Side-chain replacements in a minibinder against Streptomyces chorismate mutase

The target was chorismate mutase from Streptomyces.

Target sequence: MSERPASAHRAAAGEDPARHGARLHELDGDIIRLIQRRVREDRLLQDARRAAGAARTDLAGENAVLRRYQETLGPAGAQLALLLIGLTRHRDQAPGGRQEQPSHEP

Starting binder sequence: SEARRAELAARYDYVFHYGFEVLVNLVPGVSDEEKRRIVERHARRYLAENPDEDPEDIGLAVARAALGELQ

Predicted complex (target, then binder):
């Protein structure tokens, strides 16, 4: 009387939360590593642009990035791309290192 | 003073232009007049709340807020 075909068909690969969690954890590590590589490469690009006398903001280039992310990942992808661009601007030259924080009245 | 007003105007122009161009690029179904209105509202708010913040950072924040409003 083995009437368990439904349970059996759901067996391993799709139903093991711990395995999916482990793979997601690995993927997040990969994503973070790629973001760090992107920041590094973007920094090199900005340095090269500065050396060539280019404007401080490459709006056309940044808009191309935003469009690519939106086309691939939808509206949330554009938001993600804006955050990634912001990460590049906050390298080791954060406002505290270049200029004091805005003063506020005591 | 005249120099201070020019500096504030330049900050506004940068932030507005950045936000507007992002919306033009990403939101084709909204009129340019509506895009300008939305960006102006967020630019004025963010600049007022962050008078000493780098306009490049304010531009990103305004772009995110304006885009989020239209998504």
């Amino acid at each position: 009387m083995s009437e368990r075909p439904a349970s059996a068909h759901r067996a391993a690969a799709g139903e093991d939360p711990a395995r999916h969690g482990a793979r997601l954890h690995e993927l997040d590590g990969d994503i973070i590593r790629l973001i760090q590589r992107r920041v590094r490469e973007d920094r090199l690009l900005q340095d090269a642009r500065r050396a060539a006398g280019a404007a401080r903001t490459d709006l056309a280039g940044e808009n191309a990035v935003l469009r690519r992310y939106q086309e691939t990942l939808g509206p949330a992808g554009a938001q993600l791309a804006l955050l990634l661009i912001g990460l590049t601007r906050h390298r080791d030259q954060a406002p505290g290192g270049r200029q004091e924080q805005p003063s506020h009245e005591p | 003073s005249e120099a201070r007003r020019a500096e504030l105007a330049a900050r506004y122009d940068y932030v507005f232009h950045y936000g507007f161009e992002v919306l033009v690029n990403l939101v084709p179904g909204v009129s340019d007049e509506e895009k300008r209105r939305i960006v102006e509202r967020h630019a004025r708010r963010y600049l007022a709340e962050n008078p000493d913040e780098d306009p490049e950072d304010i531009g990103l924040a305004v772009a995110r807020a304006a885009l989020g409003e239209l998504q």

All structures and binding outcomes here were computed predictions, and none was tested by experiment.

Step 1, p.Glu2Ala+p.Asn25Asp, was predicted to be harmful relative to the starting design, which served as the reference. In the binder's first helix, Asn25 had hydrogen-bonded to target Arg67 and to the backbone of target Asn63. Asp25 formed a salt bridge with Arg67 but lost the backbone bond, perhaps because a carboxylate cannot donate hydrogen bonds as an amide does. Binder Glu56 also lost its backbone hydrogen bond to target Arg89. Position 2 made no lasting contact in either form.

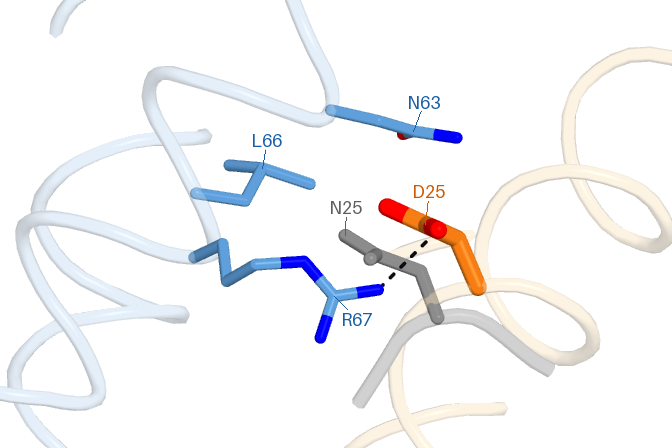
The binder's p.Asn25Asp near target Asn63, Leu66 and Arg67, with the old side chain gray, the new one orange and target residues blue. Dashes in these pictures mark polar contacts in a single prediction; the text follows the consensus of the predictions, so the two can differ.

In step 2, p.Val22Tyr+p.Leu60Gln scored below the reference. Binder Val22 had rested against target Leu66, and binder Leu60, in the third helix, against target Ile85 and Arg89. The variant could not be placed reliably, so its contacts were unknown. A bulky ring at 22 or a polar amide at 60 could each have disturbed this largely hydrophobic packing.

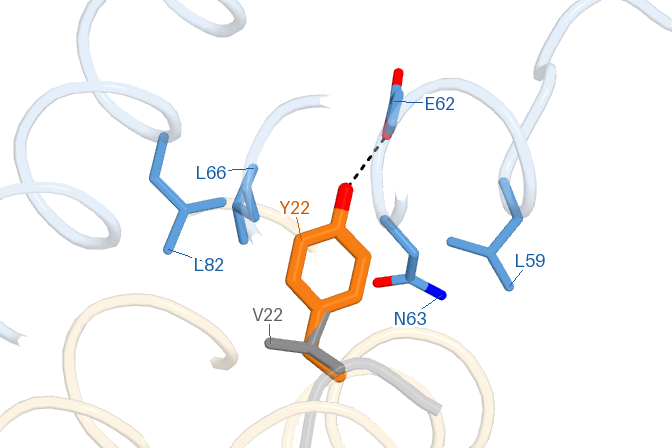
The binder's p.Val22Tyr with target Leu59, Glu62, Asn63, Leu66 and Leu82.

Step 3 introduced p.Asp54Ser+p.Leu60Glu, which was expected to hurt. Binder Glu60 lay against target Leu82, giving up the leucine's contacts with target Ile85 and Arg89. Binder Arg64 gained packing on target Gln79, but binder Glu56 lost its backbone bond to Arg89. Loop position 54 had no persistent contact before or after, so a charge on the hydrophobic patch seemed the likelier cause.

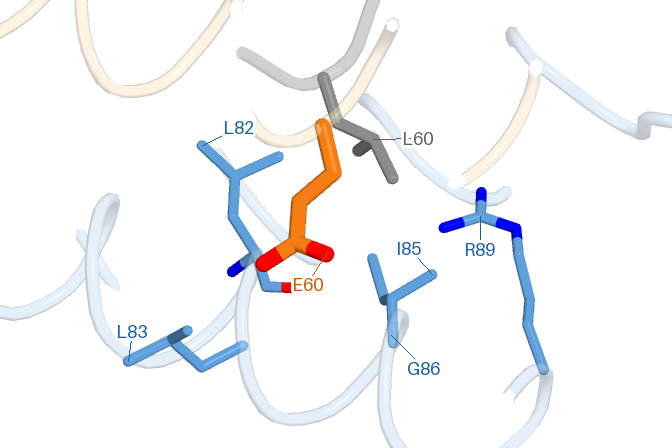
The binder's p.Leu60Glu with target Leu82, Leu83, Ile85, Gly86 and Arg89.

With p.Leu26His+p.Arg64Phe+p.Gln71Val in step 4, the design was less likely to bind, by the model. Binder Leu26 had nestled against target Leu66, Arg67 and Gln70. Binder Arg64 had lain across target Leu82 and Leu83, while binder Gln71 had hydrogen-bonded to target Gln79 and the backbone of Pro75. No dependable binding mode emerged, and the separate costs of a polar ring at 26, a rigid ring at 64 and a missing amide at 71 could not be told apart.

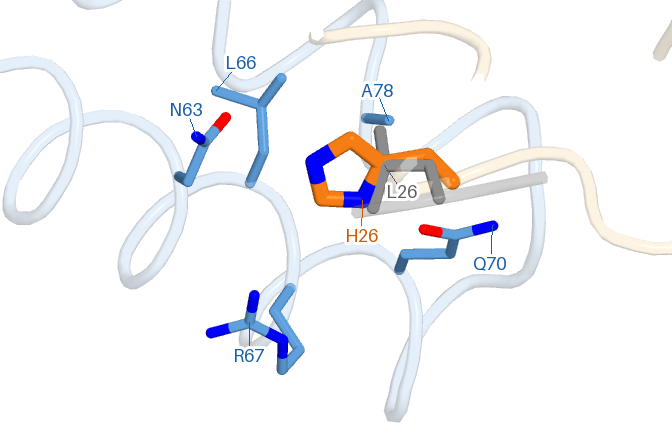
The binder's p.Leu26His with target Asn63, Leu66, Arg67, Gln70 and Ala78.

Step 5, p.His17Lys+p.Leu26Phe+p.Ala63Leu, scored far below the reference. Binder His17 had only grazed target Leu59, but the other replacements enlarged residues already in contact: binder Leu26 beside target Leu66, and binder Ala63 against target Leu82. Crowding was a plausible explanation, though the complex was too uncertain to show it.

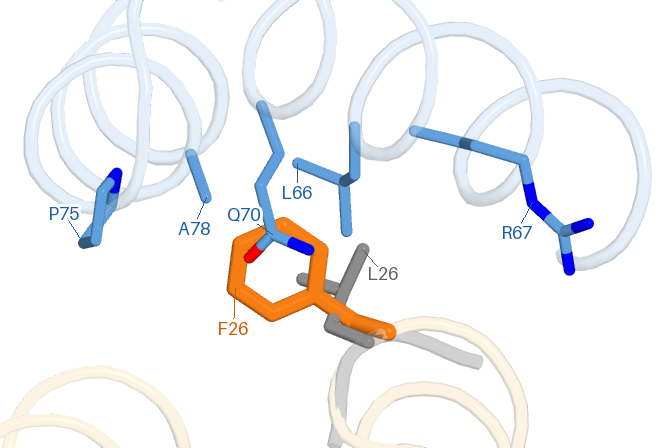
The binder's p.Leu26Phe, laid onto the reference pose, with target Leu66, Arg67, Gln70, Pro75 and Ala78.

For step 6, p.Val22Met+p.Ala63Leu+p.Leu67Thr was predicted to be very harmful. Binder Val22 and Ala63, which had met target Leu66 and Leu82 respectively, both grew longer. Binder Leu67, which had brushed target Ala78, Gln79 and Leu82, became smaller and more polar. The model found no convincing arrangement. Leu63 had now appeared in two much poorer variants, suggesting little room there, although it was never tried alone.

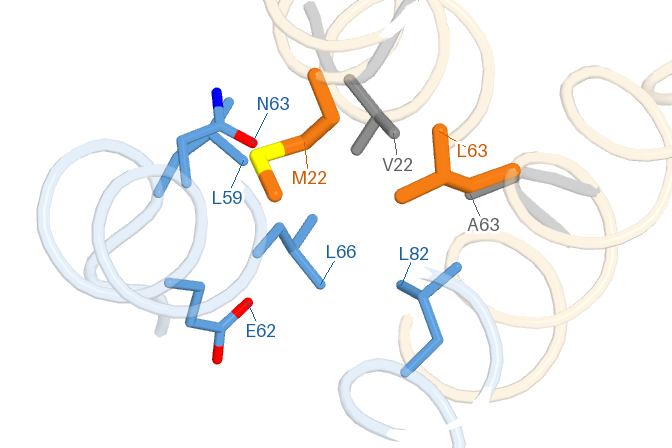
The binder's p.Val22Met and p.Ala63Leu, laid onto the reference pose, with target Leu59, Glu62, Asn63, Leu66 and Leu82.

The replacements in step 7, p.Glu56Arg+p.Arg64Pro, were expected to hurt badly. Binder Glu56 had formed a salt bridge with target Arg56 and hydrogen bonds with target Thr57 and Arg89, so an arginine there would have faced like charges. Proline at binder position 64 removed the long side chain covering target Leu82 and Leu83, and may have distorted the third helix. Either could account for the lack of a well-defined complex.

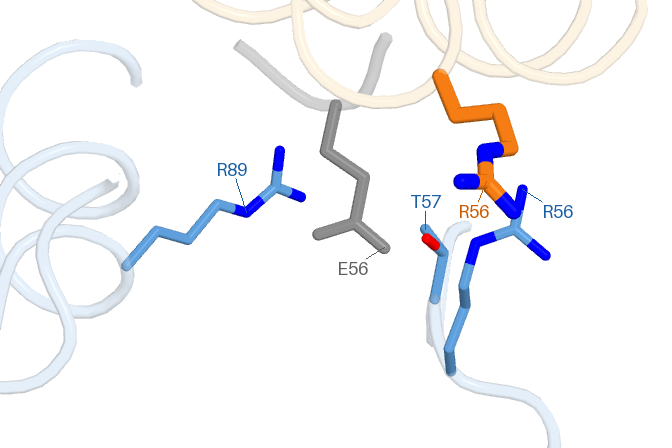
The binder's p.Glu56Arg, laid onto the reference pose, with target Arg56, Thr57 and Arg89.

Step 8, p.His17Thr+p.Asp52Leu+p.Glu56Asp, was predicted to be harmless, scoring about level with the reference, which was retained. Binder Asp56 kept the salt bridge with target Arg56 and the contacts with target Arg89, but lost the hydrogen bond to target Thr57. Neither Thr17 nor the loop residue Leu52 of the binder engaged the target consistently. Negative charge at 56 appeared to matter more than reach.

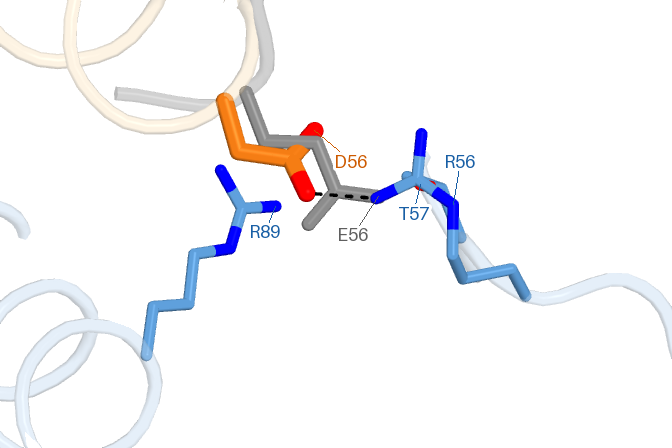
The binder's p.Glu56Asp with target Arg56, Thr57 and Arg89.

In step 9, p.Tyr14Gln+p.Val22Asn+p.Gln71Lys left the design much less likely to bind, by the model. Binder Tyr14 had hydrogen-bonded to target Thr57, and glutamine may have been too short to do the same. Binder Asn22 put a polar group where valine had met target Leu66, while binder Lys71 replaced the amide that had bonded to target Pro75 and Gln79. With no trustworthy placement, the loss could not be traced to one replacement.

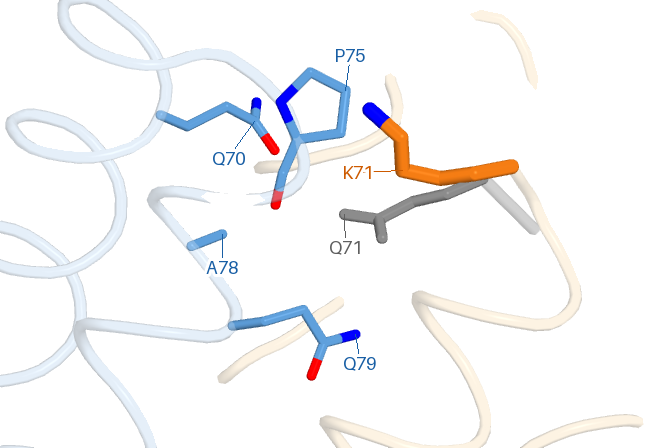
The binder's p.Gln71Lys, laid onto the reference pose, with target Gln70, Pro75, Ala78 and Gln79.

Step 10 combined p.Tyr14Arg+p.Leu26Phe and scored well below the reference. The binder's position on the target was again unresolved. Binder Arg14 would have brought positive charge toward target Thr57, next in sequence to Arg56. Binder Phe26, shared with step 5, may have fitted poorly where leucine had packed against target Leu66, Arg67 and Gln70.

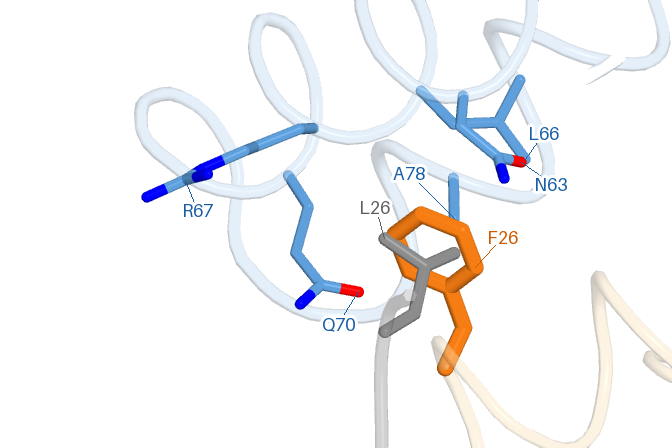
The binder's p.Leu26Phe with target Asn63, Leu66, Arg67, Gln70 and Ala78.

Step 11, p.Gly59Ala+p.Gly68Ala, was predicted to be helpful and became the reference. The contacts did not explain the gain: binder position 59 still had no stable target partner, and binder position 68 still only skimmed target Gln79. Alanine favors helices more than glycine does, so the pair may have steadied the third helix, which carried much of the interface.

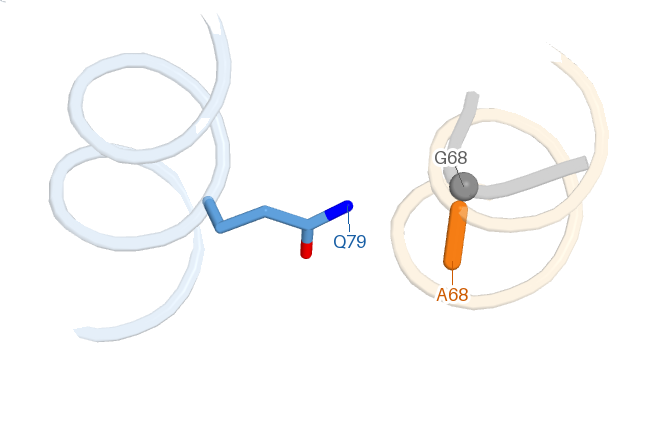
The binder's p.Gly68Ala with target Gln79.

Step 12 added p.Gly19Val+p.Glu21Ser, which was expected to help, and both replacements were carried forward. Binder Ser21 kept the glutamate's packing against target Leu59 and added a hydrogen bond to target Asn63. Binder Asn25 gained a further hydrogen bond to the same asparagine. A small neutral hydroxyl seemed to suit this site, although binder Val19, without a regular target contact, might also have contributed by firming up the fold.

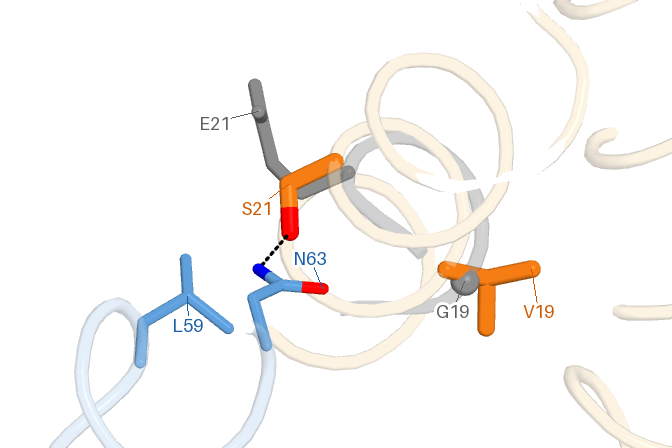
The binder's p.Glu21Ser and p.Gly19Val with target Leu59 and Asn63.

In step 13, p.Ser21Tyr+p.Leu26Ala scored far below the updated reference. Binder Tyr21 put a large ring where serine had fitted beside target Leu59 and Asn63. Binder Ala26 removed most of the side chain that had covered target Leu66, Arg67 and Gln70. Crowding at one site and a gap at the other were both possible, but the predicted complex was too doubtful to distinguish them.

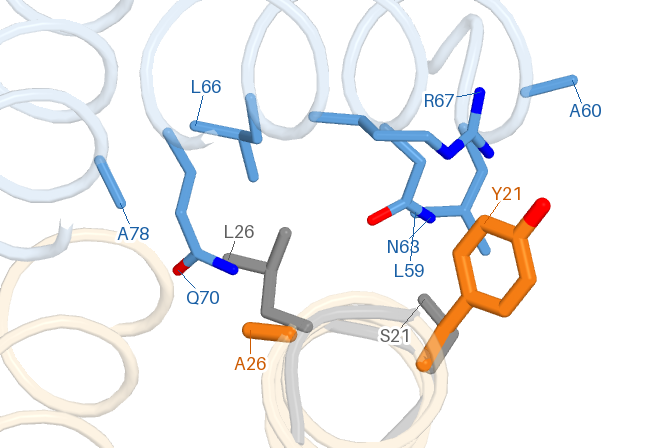
The binder's p.Leu26Ala and p.Ser21Tyr, laid onto the reference pose, with target Leu59, Ala60, Asn63, Leu66, Arg67, Gln70 and Ala78.

With p.Glu53Arg+p.Asp57Glu+p.Ala63Ser in step 14, the design was more likely to bind, by the model, and it became the reference. Binder Asp57 had made only glancing contact with target Arg89, whereas the longer Glu57 packed against target His90 and hydrogen-bonded to His90 and Gln93. Binder Ser63 stayed against target Leu82, and binder loop position 53 remained unengaged. Binder Gln71 traded its bond to the backbone of target Pro75 for one to target Gln70. Target Arg89 lost its backbone-mediated bond with binder Glu56 and its packing with binder Leu60. The added reach at 57 was the most evident explanation, though it was not isolated.

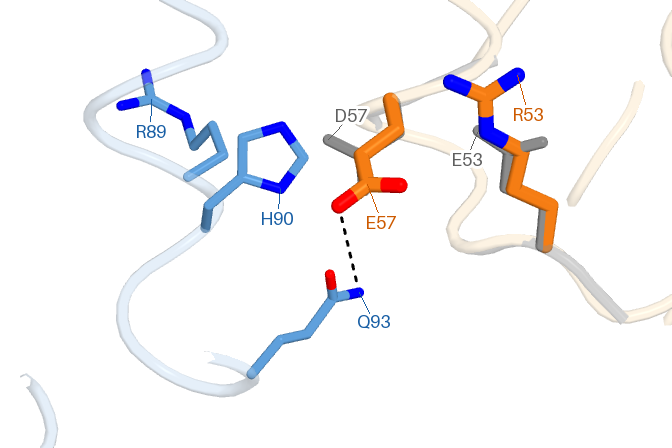
The binder's p.Asp57Glu and p.Glu53Arg with target Arg89, His90 and Gln93.

Step 15, p.Tyr14Trp+p.Leu60Glu, was predicted to be harmful. Binder Trp14 packed against target Thr57 without the tyrosine's hydrogen bond. Binder Glu60 left target Ile85 and formed a salt bridge with target Arg89, but sat near the like charge of target Glu62. Elsewhere, binder Asp54 and Glu56 gained polar contacts with target Arg56 and Thr57 respectively, while binder Ser21 lost its packing on target Leu59 and binder Glu57 its bond to target His90. As in step 3, glutamate seemed a poor substitute for leucine's hydrophobic contact.

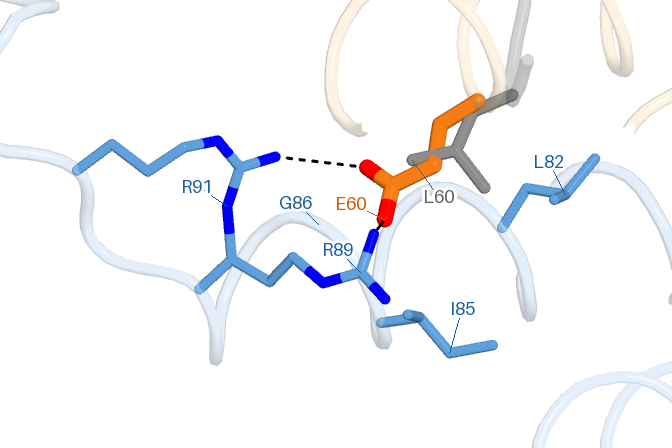
The binder's p.Leu60Glu with target Leu82, Ile85, Gly86, Arg89 and Arg91.

In step 16, p.Ala6Arg+p.Glu7Leu was expected to make little difference and was not kept. Both positions lay early in the binder's first helix and had no sustained target contact before or after, consistent with the unchanged outcome.

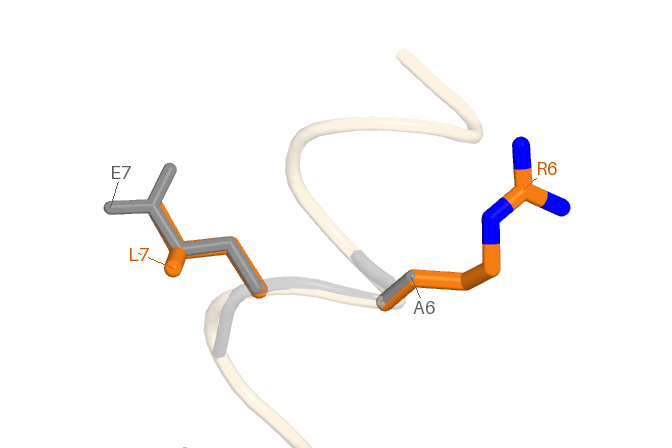
The binder's p.Glu7Leu and p.Ala6Arg, with no target residue close enough to be drawn.

The best design was the reference from step 14, carrying p.Gly19Val+p.Glu21Ser+p.Glu53Arg+p.Asp57Glu+p.Gly59Ala+p.Ala63Ser+p.Gly68Ala. It scored far above the starting design, and its interface was predicted with confidence.

Final binder sequence: SEARRAELAARYDYVFHYVFSVLVNLVPGVSDEEKRRIVERHARRYLAENPDRDPEEIALAVSRAALAELQ

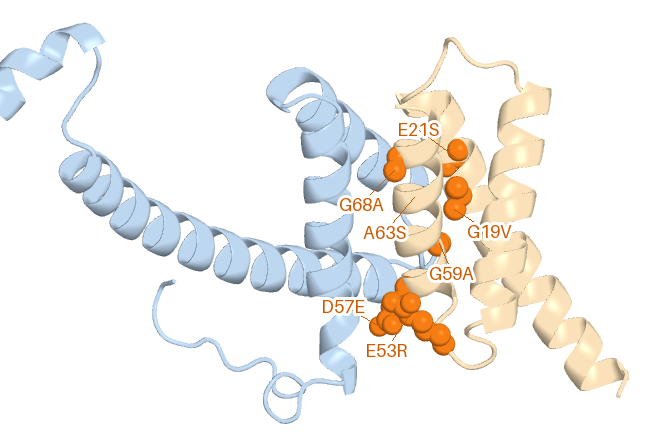
The whole final complex, with the target pale blue, the binder pale orange and side chains that differ from the start as orange spheres.

The predictions favored a binder with two helices covering the target's exposed leucines and polar groups around them, though every step changed several residues, leaving individual preferences as inferences. On the first helix, Val22 and Leu26 supplied aliphatic packing against target Leu66. Tyr14 hydrogen-bonded to target Thr57, and Tyr18, never varied, packed on target Leu59 and bonded to Glu62. A small hydroxyl at binder position 21 and a neutral amide at 25 suited target Asn63, with the amide also engaging target Arg67.

On the third helix, the model favored an acid at 56 facing target Arg56 and Arg89, and a glutamate at 57 reaching target His90 and Gln93. It also favored leucine at 60 against target Ile85, a small residue at 63 against target Leu82, and Arg64 spanning target Gln79, Leu82 and Leu83. Binder Gln71 closed the interface at target Gln70 and Pro75. Alanine in place of this helix's glycines was predicted to help.

The predictions argued against bulky or polar substitutes at binder position 22, rings or truncation at 26, and large residues at 21 or 63. They also disfavored positive charge at 14 or 56, polar or acidic groups at 60, and proline within the third helix. New salt bridges at 25 and 60 came with poorer predicted binding when they displaced existing hydrogen bonds or packing.